User: Which surface does this 91-residue minibinder cover? Its target is an AbrB/MazE/SpoVT family DNA-binding domain-containing protein from Chloroflexota.

Target: MERAHQTISGDGLQIPLPLMQRYGLQPGAQVVLELGVEGIRVLPALAHRAKIESRALRHLLRHLGDAVTIEARQREDAWRVTVFASDSLRPIGELIYDLAGDFLEKPSTPLETMRRRAVEVMGDQ

Starting binder: SDEDIRVPFQLVINNIVLAMRRHGLDTKGAASEDIFHDNEELKILAEIADITEEIERMGEIHEKYKKGEYTDEDLEEAERLAQRIIFKLNQ

Structure prediction before any mutation:
Amino acid sequence: MERAHQTISGDGLQIPLPLMQRYGLQPGAQVVLELGVEGIRVLPALAHRAKIESRALRHLLRHLGDAVTIEARQREDAWRVTVFASDSLRPIGELIYDLAGDFLEKPSTPLETMRRRAVEVMGDQ
Amino acid sequence: SDEDIRVPFQLVINNIVLAMRRHGLDTKGAASEDIFHDNEELKILAEIADITEEIERMGEIHEKYKKGEYTDEDLEEAERLAQRIIFKLNQ
């Protein structure tokens, strides 16, 4: 673990660019700030997406099996995880997570609907 | 649990399929844990993204998983490998 001492100024916290680049953070890159009582975490957007992907894949593995792929995209107020059967480009549903990464059941496609659609997609191949 | 170690594999497989599509590679059969053990398109992708060693090590851990021989250290390594693979695939 690296440690550095910095002083907060009127422009806020400045992290040297070479240190940021070592962790995949460069000018123009998007980040997620996780603000908590114990501090602030700065995450590359890819690391946050991978966390959402992991949660979605765990849910799908438990309930549909391993013959799915997903594509996670962040919207203004939520993560939309589109679910595909196998390597198909035909979606079978969506899993919705809030920006904190918690599952939102109501806007999500029910598992039974996705299961039925997966059978239809696999049968058409 | 078995779910804990399968998630890193599935995360990597998912990102491999997406990366194969971006590179115009054939994704037939790629959405399978078998991909780690004999897939020519993955070998091509691995050279492009410089992840050959990471993929080989994931395959070794996957073999231990199939034999019921994996450890907590193997799970932690699989999680680190998955993060590295995903990072490199998205360069």
């Amino acid at each position: 673990m690296e440690r550095a001492h910095q002083t907060i100024s009127g422009d806020g916290l400045q992290i040297p660019l070479p240190l940021m680049q070592r962790y995949g953070l460069q000018p123009g890159a998007q980040v997620v700030l996780e603000l908590g009582v114990e501090g602030i975490r700065v995450l590359p957007a890819l690391a946050h997406r991978a966390k959402i992907e992991s949660r979605a894949l765990r849910h799908l593995l438990r309930h549909l099996g391993d013959a799915v792929t997903i594509e996670a995209r962040q919207r203004e107020d939520a993560w939309r995880v589109t679910v595909f059967a196998s390597d198909s480009l035909r979606p079978i549903g969506e899993l919705i997570y809030d920006l904190a990464g918690d599952f939102l059941e109501k806007p999500s496609t029910p598992l039974e609907t996705m299961r039925r659609r997966a059978v239809e997609v696999m049968g058409d191949q | 649990s078995d779910e804990d170690i399968r998630v890193p594999f599935q995360l990597v497989i998912n990102n491999i399929v997406l990366a194969m599509r971006r590179h115009g590679l054939d994704t037939k059969g790629a959405a399978s844990e078998d991909i780690f053990h004999d897939n020519e398109e993955l070998k091509i992708l691995a050279e492009i993204a410089d992840i050959t060693e990471e993929i080989e090590r994931m395959g070794e851990i996957h073999e231990k998983y199939k034999k019921g021989e994996y450890t907590d250290e193997d799970l932690e390594e699989a999680e680190r490998l998955a993060q590295r693979i995903i990072f490199k695939l998205n360069q």

Advisor: It covers a helical stretch of the target from Leu46 to Arg62, the loop and strand from Asp66 to Ile70, and a loop from Ser86 to Leu89. The binder's first helix supplies most contacts, while its fifth meets target Leu46 and Arg49. All structures and binding outcomes here are computed, not measured.

Each mutant alters the template, meaning the best binder so far. Residues belong to the binder unless marked as the target's.

User: The first mutant changes Asp4 to Arg and Val17 to Ala in helix 1. Asp4 forms a salt bridge with target Arg58, and Val17 touches target Thr69. What is the expected outcome?

Advisor: Probably greatly diminished binding. No reliable bound arrangement emerges. Placing arginine near target Arg58 could turn attraction into repulsion, though shortening Val17 may also contribute.

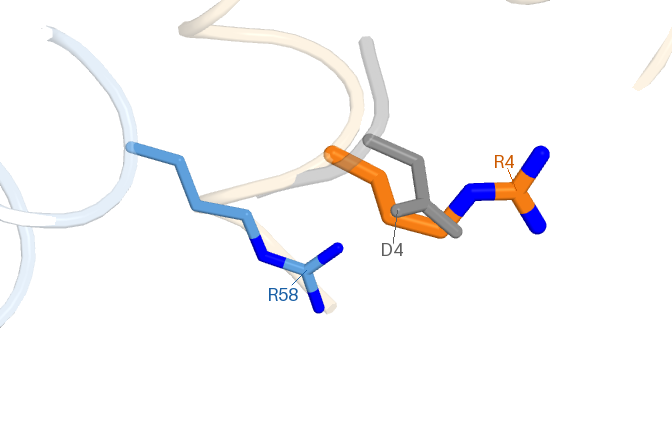
Asp4 to Arg beside target Arg58, with the old side chain gray, the new one orange and target residues blue. These views use one predicted model apiece and draw its polar contacts as dashes; only those that persist from model to model count as bonds in the text.

User: Arg6 touches target Leu61 and pairs with target Asp66, while loop residue Lys28 grazes target Asp87. With Arg6 to Lys and Lys28 to Arg, which way would binding move?

Advisor: Probably nowhere, so the template stays. Lys6 keeps the salt bridge but loses the leucine contact, and Arg28 remains peripheral. Preserving both charges may explain the tolerance.

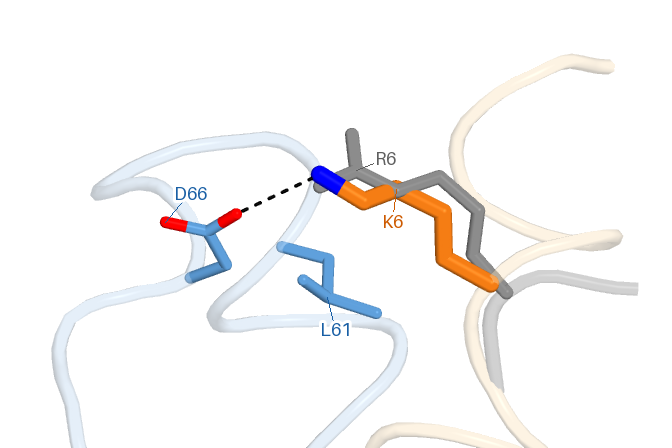
Arg6 to Lys, with target Leu61 and Asp66.

User: Are Gln10 to Arg, Thr27 to Pro and Gly59 to Ala expected to enhance or reduce affinity? Gln10 brushes target Leu57 and Asp66, Thr27 brushes target Asp87, and Gly59 in helix 4 has no lasting contact.

Advisor: They are expected to enhance it, and all three enter the template. Arg10 lies against target Asp66 and hydrogen-bonds to its backbone, while Arg21 gains a backbone bond to target Ser88. Pro27 and Ala59 add no contacts, so Arg10 is a plausible contributor, but its effect is not isolated.

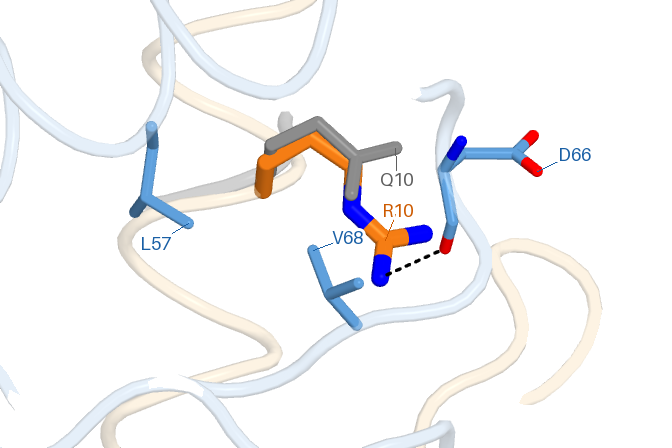
Gln10 to Arg, with target Leu57, Asp66 and Val68.

User: Is the interaction likely to be reinforced by Asp2 to Asn and Leu11 to Ile? Asp2 has no stable partner, and Leu11 rests against target Glu53 and Leu57.

Advisor: No, likely severely undermined. Ile11 keeps those neighbors and adds target Ala50, Asn2 stays unengaged, and Glu3 loses a salt bridge to target Arg58. Isoleucine branches near the backbone and may suit this helix less well, but the contacts hardly explain so large a drop.

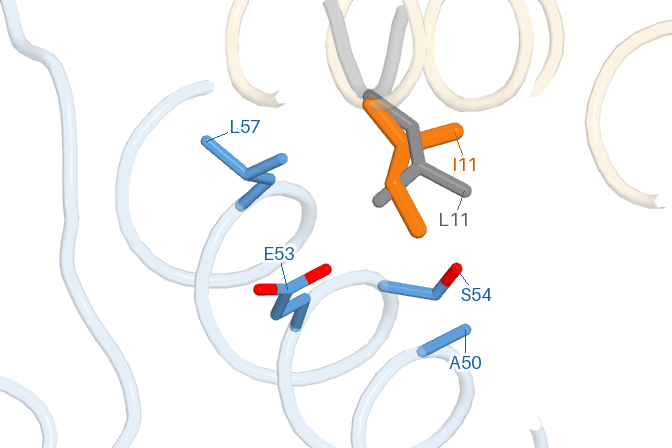
Leu11 to Ile, with target Ala50, Glu53 and Leu57.

User: Glu3 pairs with target Arg58 and Arg62, Val7 touches target Ser54 and Arg58, and Lys28 grazes target Asp87. What should follow from Glu3 to Lys, Val7 to Leu and Lys28 to Leu?

Advisor: Probably much weaker binding. Leu7 adds target Leu57 and Leu28 reaches target Ser88 and Leu89, but Lys3 disengages and Arg21 loses its bonds to the target's backbone. Extra nonpolar contact apparently cannot replace those polar interactions.

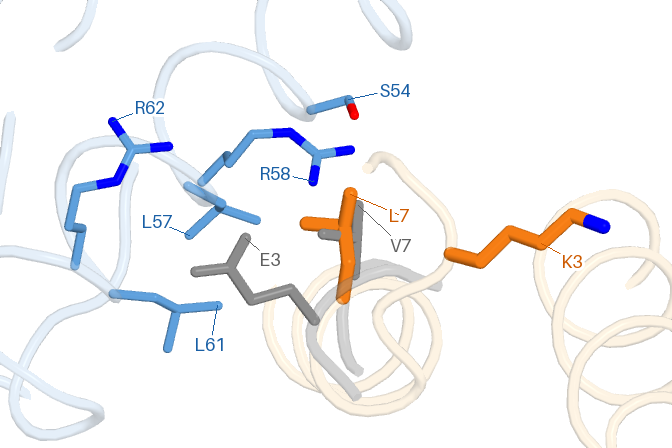
Val7 to Leu and Glu3 to Lys, with target Ser54, Leu57, Arg58 and Arg62.

User: Suppose the template acquires Leu11 to Val and Asn14 to Thr. Leu11 meets target Glu53 and Leu57, while Asn14 touches target Thr69 and Ile70, bonding to the latter's backbone. Where would binding go?

Advisor: Downward, most likely. Both positions keep their contacts, and Val11 adds target Ser54. However, Glu3 loses its bridge to target Arg58 and Arg21 its bond to target Ser88, suggesting that the branched replacements shift the helix.

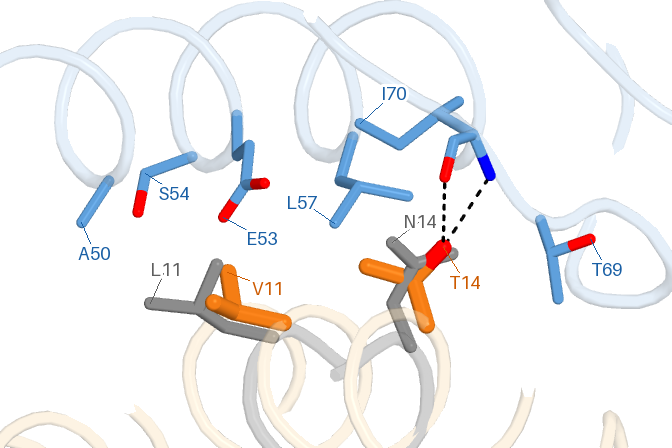
Asn14 to Thr and Leu11 to Val, with target Glu53, Leu57, Thr69 and Ile70.

User: Should Arg6 to Glu, Lys28 to Met and Ile86 to Lys raise or lower affinity? Arg6 pairs with target Asp66, Lys28 skims target Asp87, and Ile86 in helix 5 touches target Leu46.

Advisor: They are expected to lower it sharply, with no dependable model of the complex. Glutamate could repel target Asp66, and lysine puts a charge against a nonpolar side chain. Either might be responsible.

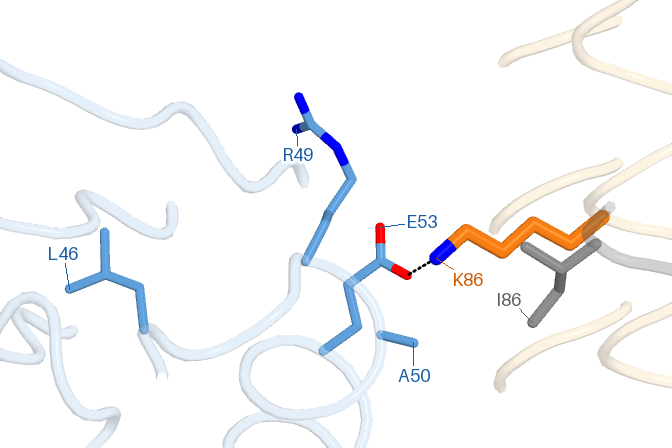
Ile86 to Lys, with target Leu46, Arg49, Ala50 and Glu53.

User: Would Asn14 to Leu and Lys28 to Arg strengthen the interaction? Asn14 bonds to the backbone of target Ile70, and Lys28 only just reaches target Asp87.

Advisor: No, they likely weaken it greatly. Leu14 still touches target Ile70, but its side chain cannot hydrogen-bond. Asn15 also loses its bonds to target Arg49 and Glu53, and Arg28 has no steady partner. Since Arg28 appears in an earlier neutral mutant, Leu14 is the likelier cause.

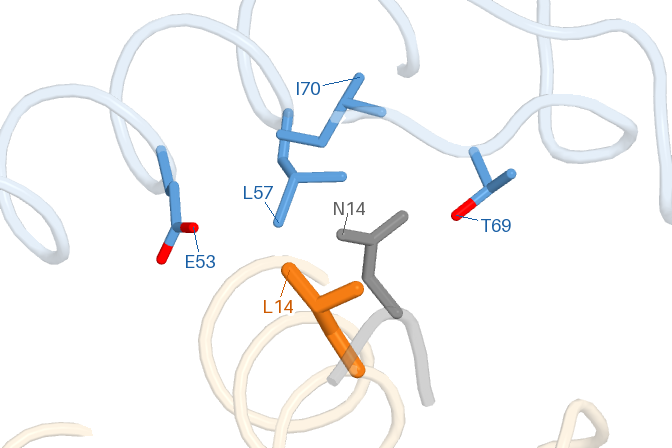
Asn14 to Leu, with target Glu53, Leu57, Thr69 and Ile70.

User: Pro27 lightly touches target Asp87, and Ile86 sits against target Leu46. What is predicted for Pro27 to Thr with Ile86 to Val?

Advisor: Probably improved binding, and both mutations join the template. The restored Thr27 hydrogen-bonds to target Asp87 as the Gly29 backbone gives up its own bond there. Val86 keeps the leucine contact, and Ala31 gains target Ser86. A hydroxyl may suit the acidic target residue, though either mutation could supply the gain.

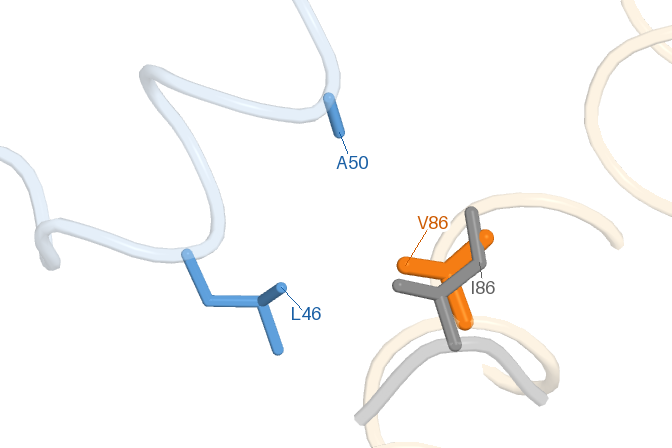
Ile86 to Val, with target Leu46 and Ala50.

User: Pro8 in helix 1 has no regular target contact, and loop residue Ala31 touches target Ser86 and Asp87. With Pro8 to Val and Ala31 to Val, which direction would binding take?

Advisor: Upward, most likely, and both are carried forward. Val31 keeps those neighbors and also reaches target Ala67, while Val8 stays off the interface. The larger side chain may fill space between two target loops, and removing proline may steady the binder's helix.

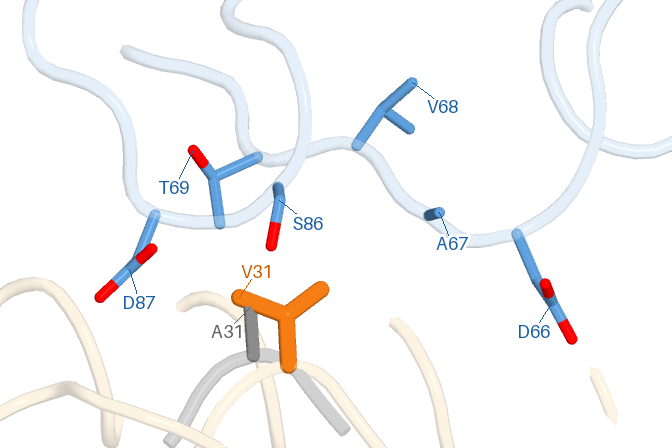
Ala31 to Val, with target Ala67, Ser86 and Asp87.

User: Val7 touches target Ser54 and Arg58, Arg10 bonds to the target backbone at Asp66, and Arg21 does so at target Asp87 and Ser88. Would Val7 to Ala, Arg10 to Phe and Arg21 to Tyr enhance or reduce affinity?

Advisor: A large reduction is expected. Ala7 scarcely reaches the target. Phe10 meets target Leu61 and Asp66, and Tyr21 meets target Leu89, but neither retains the backbone bonds. Looser packing and lost hydrogen bonds may compound each other.

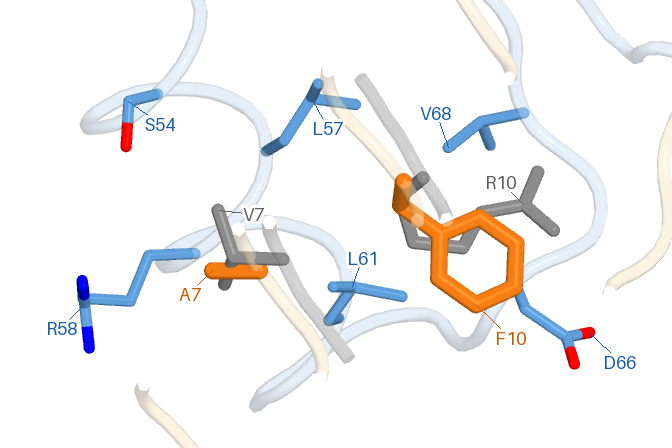
Arg10 to Phe and Val7 to Ala, with target Ser54, Arg58, Leu61 and Asp66.

User: Are Asn14 to Met and Val86 to Leu likely to reinforce binding? Asn14 holds the backbone of target Ile70, and Val86 contacts target Leu46.

Advisor: No, they likely undermine it badly. Met14 touches target Glu53 and Ile70 without the hydrogen bond, and Leu86 only skims target Leu46 and Ala50. Arg21 and Thr27 also lose bonds to target Asp87. This fits a need for a polar side chain at position 14, although Leu86 may share the blame.

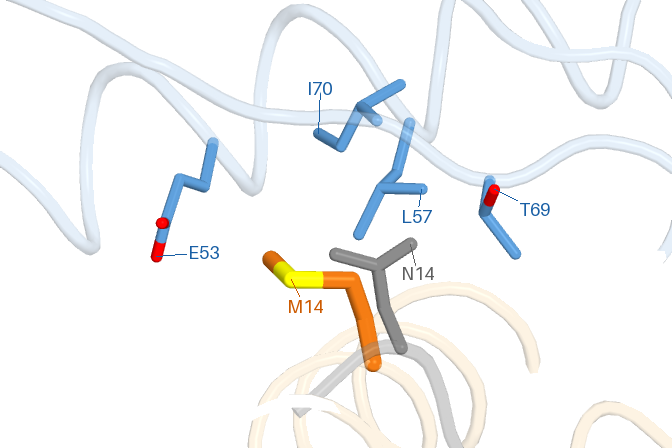
Asn14 to Met, with target Glu53 and Ile70.

User: What outcome is expected from Glu3 to Lys and Leu11 to Phe? Glu3 bridges target Arg58 and Arg62, and Leu11 lies on target Glu53 and Leu57.

Advisor: Probably far poorer binding. Lys3 puts a positive charge near target Arg62, which presumably repels it. Phe11 adds target Ala50, but its bulk may disturb nearby Asn15, which loses its bond to target Arg49.

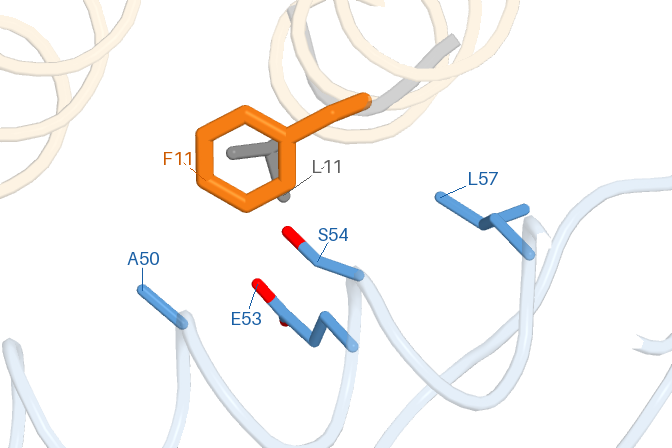
Leu11 to Phe, with target Ala50, Glu53 and Leu57.

User: Arg6 contacts target Leu61 and Asp66, Leu11 contacts target Glu53 and Leu57, and Arg21 holds target Asp87 through Leu89. Where would Arg6 to Leu, Leu11 to Ala and Arg21 to His move binding?

Advisor: Most likely down. Leu6 retains only target Leu61, Ala11 grazes target Leu57, and His21 retains only target Leu89. New contacts from Leu18 to target Thr69 and Glu71 seem insufficient to offset the lost salt bridge, hydrogen bonds and packing.

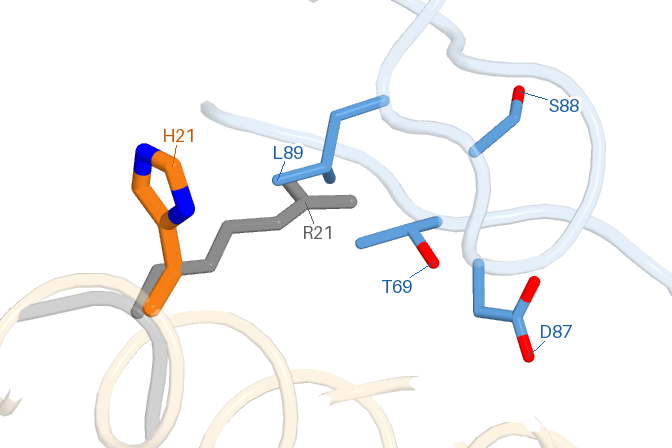
Arg21 to His, with target Asp87, Ser88 and Leu89.

User: Are Arg10 to His and Arg21 to Gln expected to enhance or reduce affinity? Arg10 engages target Leu57 and Asp66, and Arg21 engages target Asp87 through Leu89.

Advisor: Neither is expected, so the template keeps both arginines. His10 moves to target Leu61, and Gln21 preserves the backbone bond to target Asp87. These polar substitutes apparently compensate well enough that neither arginine is indispensable.

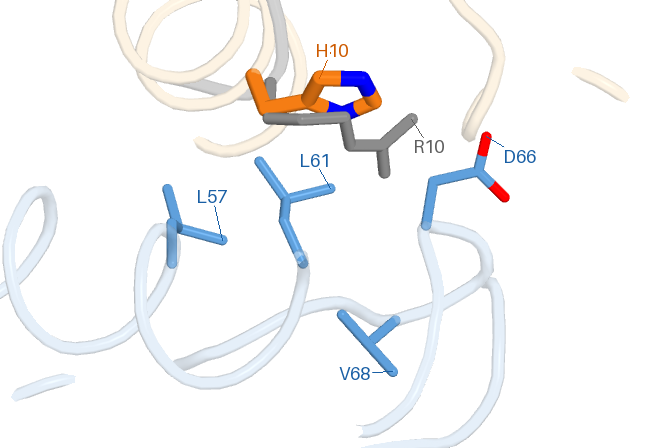
Arg10 to His, with target Leu57, Leu61 and Asp66.

User: Leu11 rests on target Glu53 and Leu57, and Asn15 hydrogen-bonds to target Arg49 and Glu53. Would Leu11 to Ile and Asn15 to Leu tighten the interaction?

Advisor: No, it is likely to be much looser. Ile11 touches target Ser54 and Leu57, Leu15 disengages, and Asn90 loses its bond to target Arg49. Breaking this polar network is a plausible cause, though Ile11 also appears in an earlier steep decline.

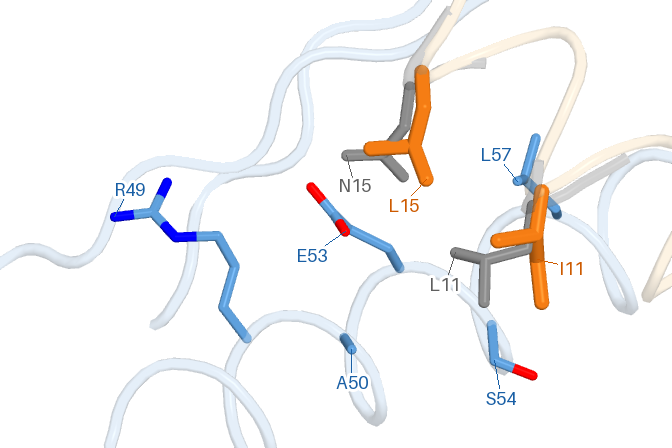
Leu11 to Ile and Asn15 to Leu, with target Arg49, Glu53, Ser54 and Leu57.

User: What is the prediction for Arg6 to Leu, Val7 to Glu and Leu11 to Ser? Arg6 pairs with target Asp66, while Val7 and Leu11 together cover target Glu53, Ser54, Leu57 and Arg58.

Advisor: Probably a major loss of binding, with no trustworthy placement of the binder. Making the nonpolar pair polar may remove the surface that seats helix 1, and Leu6 cannot form a salt bridge.

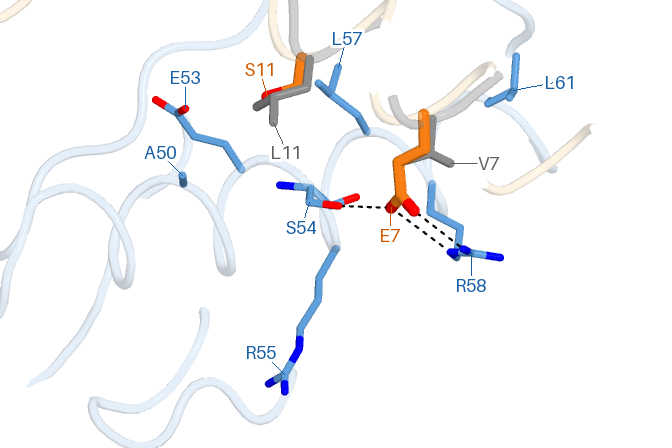
Val7 to Glu and Leu11 to Ser, with target Glu53, Ser54, Leu57 and Arg58.

User: Glu3 pairs with target Arg58 and Arg62, Val17 touches target Thr69, and the Lys28 backbone bonds to target Asp87. How would binding shift with Glu3 to Val, Val17 to Ala and Lys28 to Met?

Advisor: Downward, most likely. Val3 touches target Arg58 without a salt bridge, Ala17 loses contact, and the bonds from positions 27 and 28 to target Asp87 disappear. The cost may be spread across all three sites.

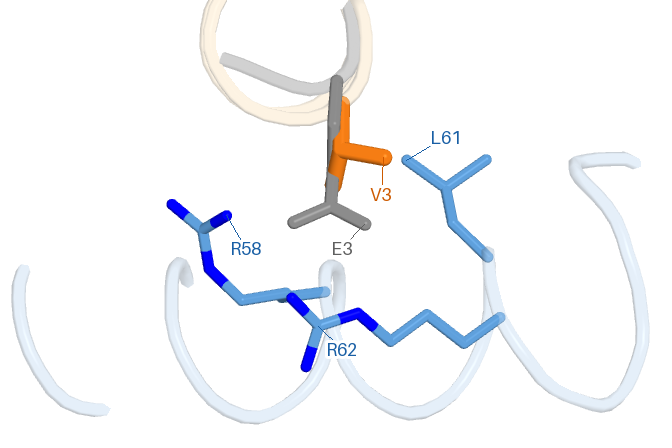
Glu3 to Val, with target Arg58, Leu61 and Arg62.

User: Which design comes out best overall?

Advisor: The template carrying Pro8 to Val, Gln10 to Arg, Ala31 to Val, Gly59 to Ala and Ile86 to Val, with position 27 back at threonine. It is predicted to bind far better than the starting design, and its interface is modelled with confidence.

Final binder: SDEDIRVVFRLVINNIVLAMRRHGLDTKGAVSEDIFHDNEELKILAEIADITEEIERMAEIHEKYKKGEYTDEDLEEAERLAQRIVFKLNQ

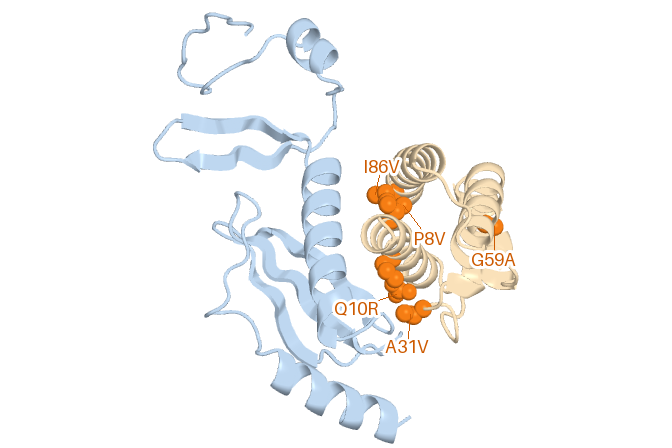
The final complex, with the target pale blue, the binder pale orange and side chains that differ from the start as orange spheres.

User: What does this target want from a binder?

Advisor: The predictions favor a first helix with nonpolar Val7 and Leu11 against the target helix, followed by Asn14 bonding to the backbone of target Ile70 and Asn15 bonding to target Arg49 and Glu53. They also favor complementary charges: acidic residues at positions 3 and 4 near target Arg58 and Arg62, and arginine or lysine at 6 for target Asp66.

Positions 10 and 21 accept arginines, or histidine and glutamine together. Thr27 offers a hydroxyl to target Asp87, while valines at 17, 31 and 86 provide compact packing against target Thr69, Ala67 and Leu46, respectively.

Because the mutations come in groups, each preference is an inference. Still, the predictions argue against reversing those charges, reshaping Val7 or Leu11, making positions 14 or 15 nonpolar, and placing lysine or leucine at 86.